Biochemist: How does a small helical binder get a grip on a site where greasy side chains and exposed backbone sit among lysines and an arginine? The target is a peptidase C39-like domain-containing protein from Eubacteriales, and the binder has 93 residues.

The target sequence is: MERTYSLIHPDLLTITEGERTWRGADQEWFGDEWQRKAGCAPTAAAMLVSYLAQTRPPCRPLYPSGSWERMDVTALMDELWAHVTPGKKGVNTLHLFTKGFAGFAAQKGVQISLRTLDIPRFKLARPTVDQCAAFLRSALEADSPVAWLNLHSGEAKGLDDWHWVTVIGLEEHSDGPLLCTVLDGGREITADFRLWFRTTKLGGGLVAPAGG

The starting binder is: SREFDRNMARNERLLQELIRQLQGSGHPSAQATVRAARAALAAQAAGDFAGLSRAMRQVAEAGDGLANDRRFEDSVFLLDEIEDNFLEIRRQH

This is the structural model for those sequences.
């Protein structure tokens, strides 16, 4: 049996510049070369912020314009860079992401809780893949995008190592793959989360805004 | 089986070496790892496999706090070895 979950308004994450469109933001839009190389976490944060601001009235102050123009989304990315700032190893923990996000939200006067599910290096310490599926499903049912940290892609195709992407959809199969629709580099791709979870050597984790 | 018994004996040796590497450290995660490793050894000696499994998860949880610290690189590789061996033990049990 197949079950599909998605954001209520996934189309909102279409970013425009004249006649050009992208699915989600692209970290290559940063003006600085280091930002373009390392900016995946603030880019994922911008996807969370812009979606929440448009779909949850109390979150509107996070991004008051709600603009989907590339120039405005890039400015939001620059603003989030100041809070979710990559160090030498990037933004390589969930805590670095959530601390920065919370600081940004506090500066905007918005109270928001983030849920996390850590997928650490050592397999004995990891949640089950069913717990990961439940986290993803519940977030999408609450109309929350999910930031996914991937420290090692394993055998999963389409993913870059040491990288953040934004999950906007999930396809569950009773006896099969766990497919995530993700935004990465201005594109929408499908990644097999179950295969990633089974084969990743370094793990990562999941971050989602709480509630709806 | 004989392989299970060998792997259990190896688990004991690897945990003892992990304690030796970390017991002098002031790092909070190293201290937590040593405590969990000692609990694992005690559960193993008692024949308490459920207790051993819980303690081994605690070793991994505490050890994760060392994973990105180059001072503990040798201990992190040892933790990888401990994990591989224990996952095989669990499969056999």
């Amino acid at each position: 049996m197949e079950r599909t979950y998605s954001l209520i308004h996934p189309d909102l994450l279409t970013i425009t510049e004249g006649e050009r469109t992208w699915r989600g933001a692209d970290q290559e839009w940063f003006g600085d070369e280091w930002q373009r190389k390392a900016g995946c976490a603030p880019t994922a944060a911008a996807m969370l912020v812009s979606y929440l601001a448009q779909t949850r009235p109390p979150c509107r102050p996070l991004y008051p314009s709600g603009s989907w123009e590339r120039m405005d989304v890039t400015a939001l990315m620059d603003e989030l860079w100041a809070h979710v700032t990559p160090g030498k190893k990037g933004v390589n923990t969930l805590h670095l992401f959530t601390k920065g996000f919370a600081g940004f939200a506090a500066q905007k006067g918005v109270q928001i809780s983030l849920r996390t599910l850590d997928i650490p290096r050592f397999k004995l310490a990891r949640p089950t893949v069913d717990q990961c599926a439940a986290f993803l499903r519940s977030a999408l049912e609450a109309d929350s995008p999910v930031a996914w940290l991937n420290l090692h892609s394993g055998e999963a195709k389409g993913l870059d190592d040491w990288h953040w992407v934004t999950v906007i959809g999930l396809e569950e199969h009773s006896d099969g793959p766990l497919l995530c629709t993700v935004l990465d580099g201005g594109r929408e791709i499908t990644a097999d989360f179950r295969l990633w979870f089974r084969t990743t050597k370094l793990g990562g984790g999941l971050v989602a805004p709480a509630g709806g | 089986s004989r392989e299970f018994d060998r792997n259990m004996a190896r688990n004991e040796r690897l945990l003892q070496e992990l304690i030796r590497q970390l017991q002098g450290s002031g790092h909070p995660s190293a201290q937590a790892t040593v405590r969990a490793a000692r609990a694992a050894l005690a559960a193993q000696a008692a024949g308490d496999f459920a207790g051993l499994s819980r303690a081994m998860r605690q070793v991994a949880e505490a050890g994760d706090g060392l994973a990105n610290d180059r001072r503990f690189e040798d201990s992190v590789f040892l933790l990888d070895e401990i994990e591989d061996n224990f996952l095989e033990i669990r499969r056999q049990h």

Structural biologist: It has to pay for stripping water from polar groups while covering the nonpolar ones. Every structure and binding outcome here is a computational prediction, and none has been measured.

Biochemist: Take binder M56->G in helix 3, where methionine only grazes target L124. What happens?

Structural biologist: The modelled interface deteriorates relative to the start. Glycine also grazes that leucine, but binder A60 loses its packing against target A125. Glycine's flexibility may loosen the helix.

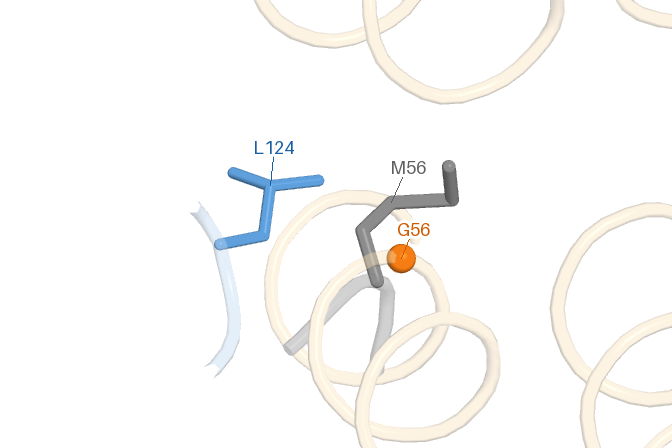
Binder M56->G near target L124, with the old side chain gray, the new one orange and target residues blue. These views use one predicted model apiece and draw its polar contacts as dashes; only those that persist from model to model count as bonds in the text.

Biochemist: Binder D80, in helix 4, forms a salt bridge with target R121. What about D80->Q?

Structural biologist: The modelled interface holds roughly steady, and D80 stays. Glutamine merely brushes target R121 and F122, so the bridge seems dispensable here, perhaps because desolvating the charges offsets their attraction.

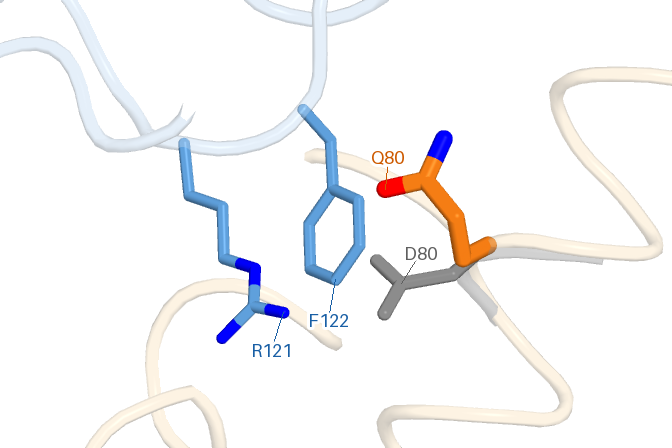
Binder D80->Q with target R121 and F122.

Biochemist: On the same helix, binder R90 makes glancing contact with target L124. How does R90->L fare?

Structural biologist: There is little difference, so arginine remains. The new leucine hardly reaches target L124, while binder E83 and F86 stop packing against it. Added hydrophobicity apparently buys little at this edge.

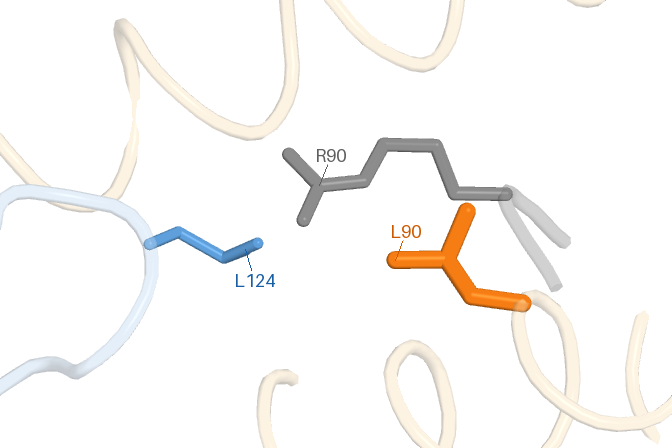
Binder R90->L with target L124.

Biochemist: Binder E83, also in helix 4, lies against target F122, K123 and L124, hydrogen bonding to the backbone of the latter two. What does E83->H do?

Structural biologist: The modelled interface deteriorates sharply, and the variant cannot be placed reliably on the target. A carboxylate can accept hydrogen bonds from neighbouring backbone amides, an arrangement that histidine's mostly neutral ring probably cannot reproduce.

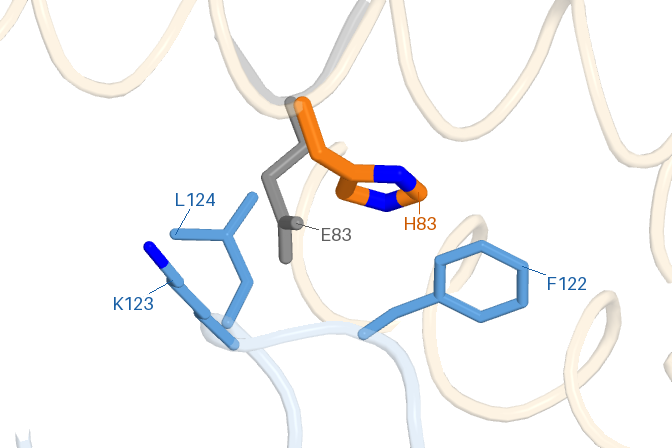
Binder E83->H with target F122, K123 and L124.

Biochemist: A turn along, binder L87 rests against target L124. And L87->M?

Structural biologist: That leaves the modelled interface essentially unchanged, and leucine is kept. Methionine packs against the same residue, plausibly because it is similarly greasy and can bend to fit.

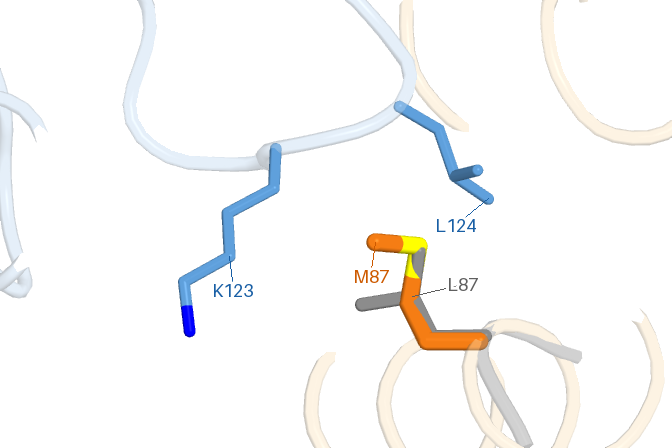
Binder L87->M with target K123 and L124.

Biochemist: In helix 3, binder D64 touches target P120, hydrogen bonds to the backbone of target R121, and sits near the like charge of target D118. What follows from D64->P?

Structural biologist: A large deterioration, with no dependable bound arrangement. Proline removes the possible repulsion, but it lacks both the carboxylate and the amide hydrogen that a helix uses, so it probably disrupts the local structure.

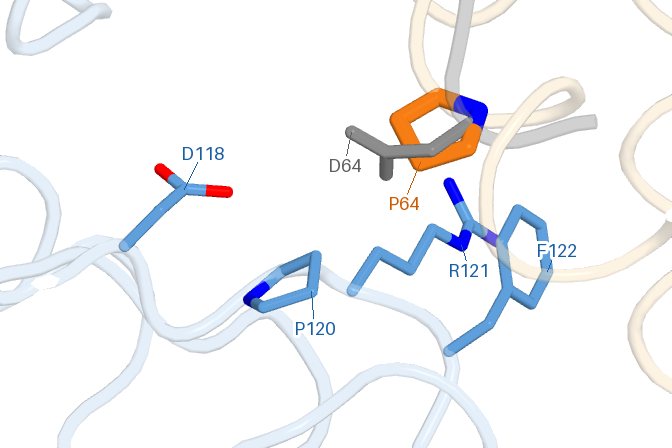
Binder D64->P with target D118, P120, R121 and F122.

Biochemist: Back at binder L87, against target L124, how about L87->V?

Structural biologist: The modelled interface deteriorates. Valine only skims the target leucine, which suggests it is too short to fill the space.

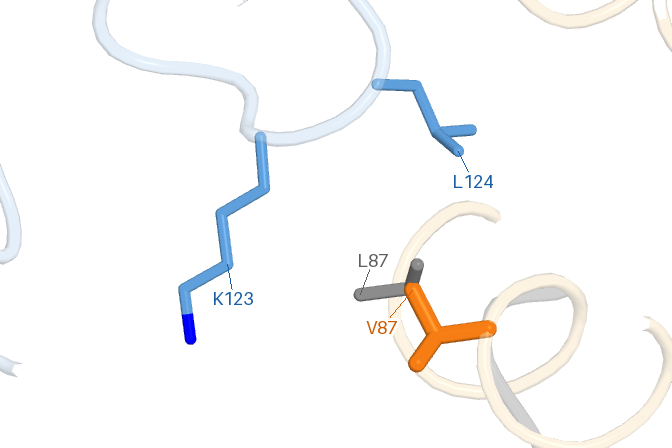
Binder L87->V with target K123 and L124.

Biochemist: And L87->W at that same contact?

Structural biologist: Here too it deteriorates. Tryptophan finds no consistent contact with the target. Taken with methionine and valine, this suggests the position needs both reach and a compatible shape, which a broad, rigid ring lacks.

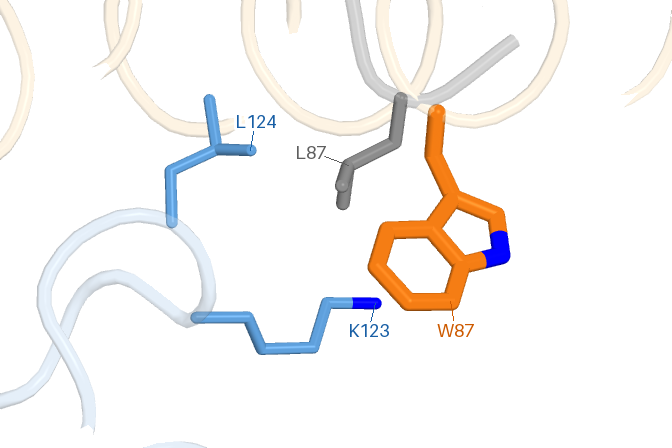
Binder L87->W with target K123 and L124.

Biochemist: Binder A60, in helix 3, nestles against target L124 and A125. What comes of A60->Q?

Structural biologist: The modelled interface deteriorates badly, leaving the start as the best design so far. No trustworthy pose emerges, so I can only infer that a polar amide is costly against this nonpolar patch.

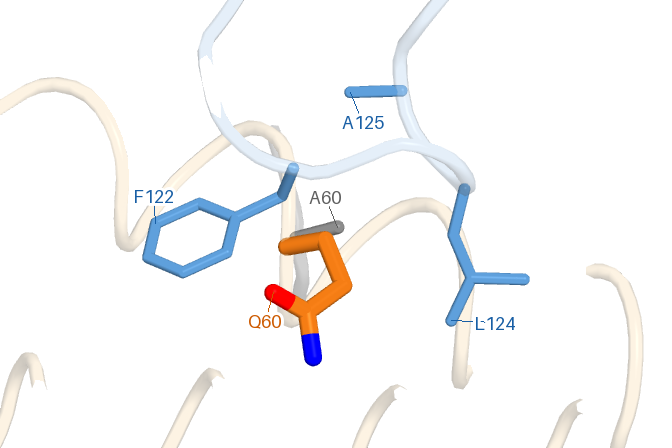
Binder A60->Q laid onto the earlier design's pose, with target F122, L124 and A125.

Biochemist: Binder R70 sits in a loop, without lasting contact with the target. What does R70->D give?

Structural biologist: The modelled interface improves greatly, and this becomes the best design so far. D70 forms a salt bridge with target K89. Reversing the charge likely replaces repulsion from a positive surface with attraction. Subsequent variants carry D70.

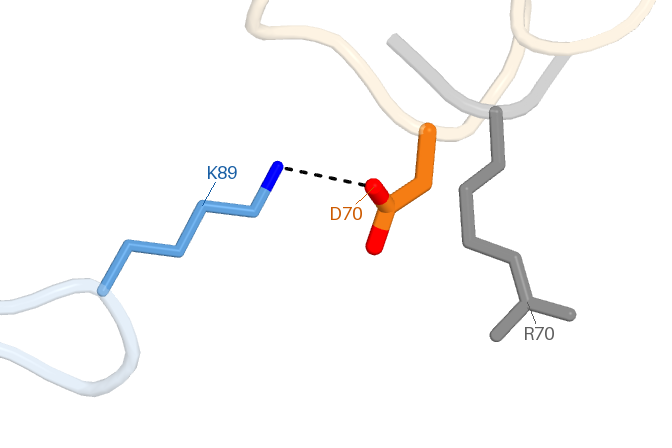
Binder R70->D with target K89.

Biochemist: In that design, binder A60 contacts target L124. What about A60->M?

Structural biologist: The result is about level, so alanine stays. Methionine lies against target F122 as well as L124. Size alone therefore seems unlikely to explain the glutamine result. Polarity may matter more, although only the methionine variant has D70.

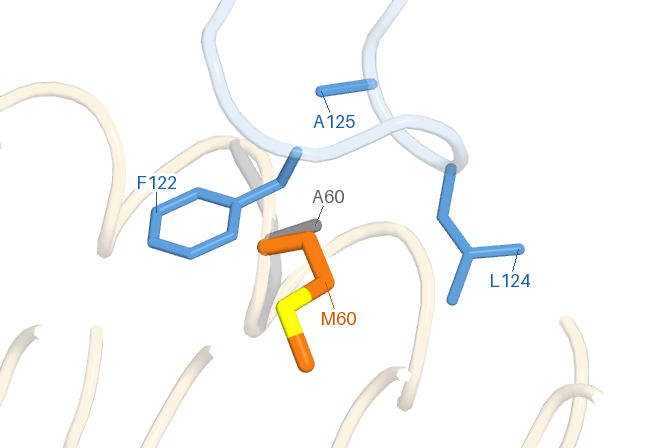
Binder A60->M with target F122, L124 and A125.

Biochemist: Its helix 3 neighbour, binder E61, leans on target A125. How does E61->Q compare?

Structural biologist: The modelled interface scarcely shifts, and glutamate is retained. Glutamine keeps the contact, which presumably depends little on charge.

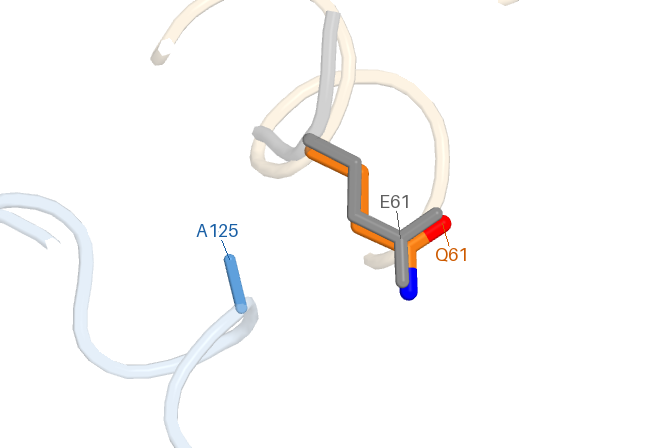
Binder E61->Q with target A125.

Biochemist: Binder V76, in helix 4, sits against target R121. What happens with V76->W?

Structural biologist: The modelled interface deteriorates severely. Tryptophan makes only marginal contact with target K89, R121 and F122. The ring is probably too bulky to settle against the arginine as valine does.

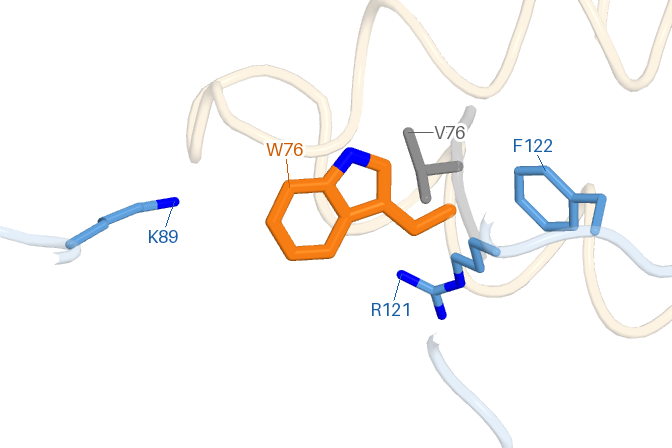
Binder V76->W with target K89, R121 and F122.

Biochemist: Binder R90 still just brushes target L124. What about R90->M?

Structural biologist: It makes no appreciable difference and is not adopted. Methionine's contact is equally faint, consistent with a peripheral position.

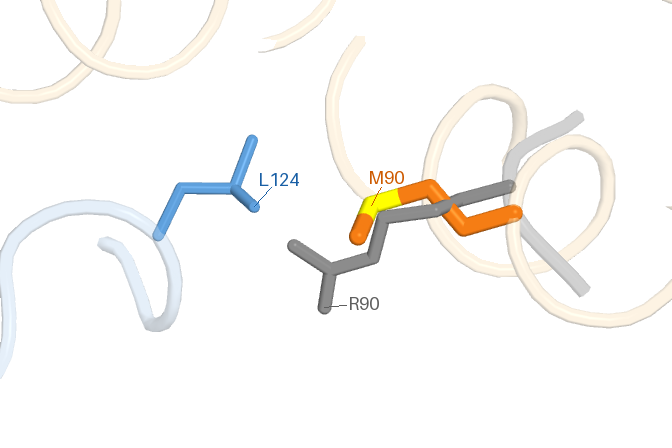
Binder R90->M with target L124.

Biochemist: Consider E83->D. The binder's glutamate still lies along target F122, K123 and L124, with its backbone hydrogen bonds.

Structural biologist: The modelled interface improves, so D83 joins D70 in the best design so far. Aspartate keeps the hydrogen bonds to the backbone of target K123 and L124 and packs against F122 and K123, though no longer L124. Binder D84 also gains a salt bridge with target K123. The shorter side chain may draw the helix closer while preserving the carboxylate that histidine lacks.

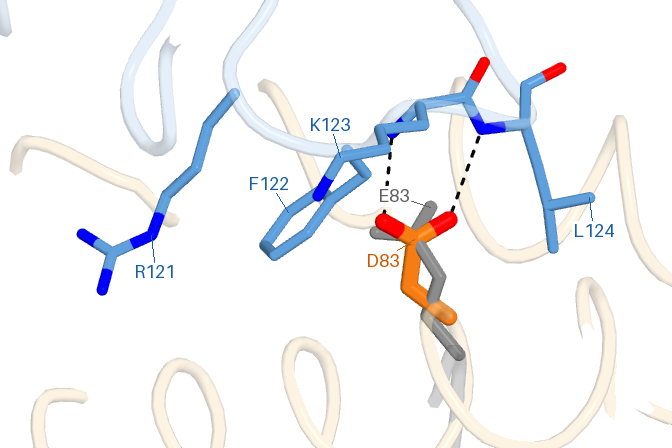
Binder E83->D with target R121, F122, K123 and L124.

Biochemist: On that background, what does R90->E do to the binder position grazing target L124?

Structural biologist: The modelled interface stays much the same, so arginine is kept. Glutamate also only grazes target L124, and binder R57 gains packing against that leucine. Charge seems to matter little at position 90.

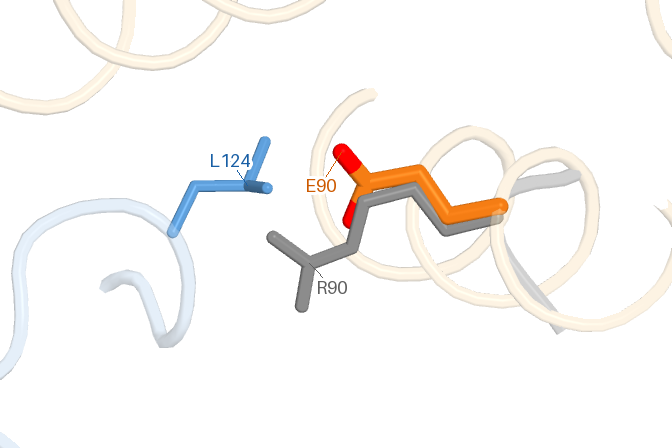
Binder R90->E with target L124.

Biochemist: Which design comes out best overall?

Structural biologist: The one carrying R70->D and E83->D. Its modelled interface is greatly improved over the start and is predicted with confidence.

Its sequence is: SREFDRNMARNERLLQELIRQLQGSGHPSAQATVRAARAALAAQAAGDFAGLSRAMRQVAEAGDGLANDDRFEDSVFLLDEIDDNFLEIRRQH

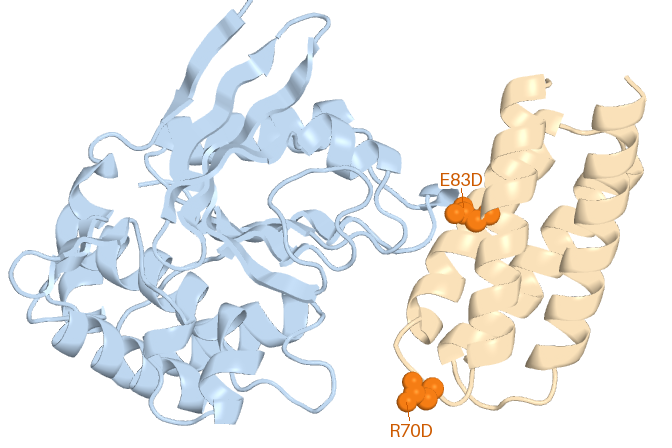
The whole final complex, with the target pale blue, the binder pale orange and the side chains from R70->D and E83->D as orange spheres.

Biochemist: So what does this target want from a binder?

Structural biologist: The predictions favor well-placed carboxylates around a nonpolar centre. Binder D70 pairs with target K89, and binder D83 grips the backbone of target K123 and L124, where aspartate outperforms glutamate. Binder D80 and D84 pair with target R121 and K123 respectively, although the first bridge appears optional and the second is never changed on its own. Binder D64 meets target P120, and binder N68 hydrogen bonds to target K89 and N92.

For packing, they favor compact valine at binder 76 against target R121, and alanine or methionine at binder 60 with leucine or methionine at binder 87 around target L124. Binder L79 and F86 add cover for target F122 and L124. Binder positions 61 and 90 tolerate the substitutions considered. In the binder, the predictions argue against glycine at 56 or proline at 64 within helix 3, glutamine at 60, histidine at 83, valine at 87, and tryptophan at either 76 or 87.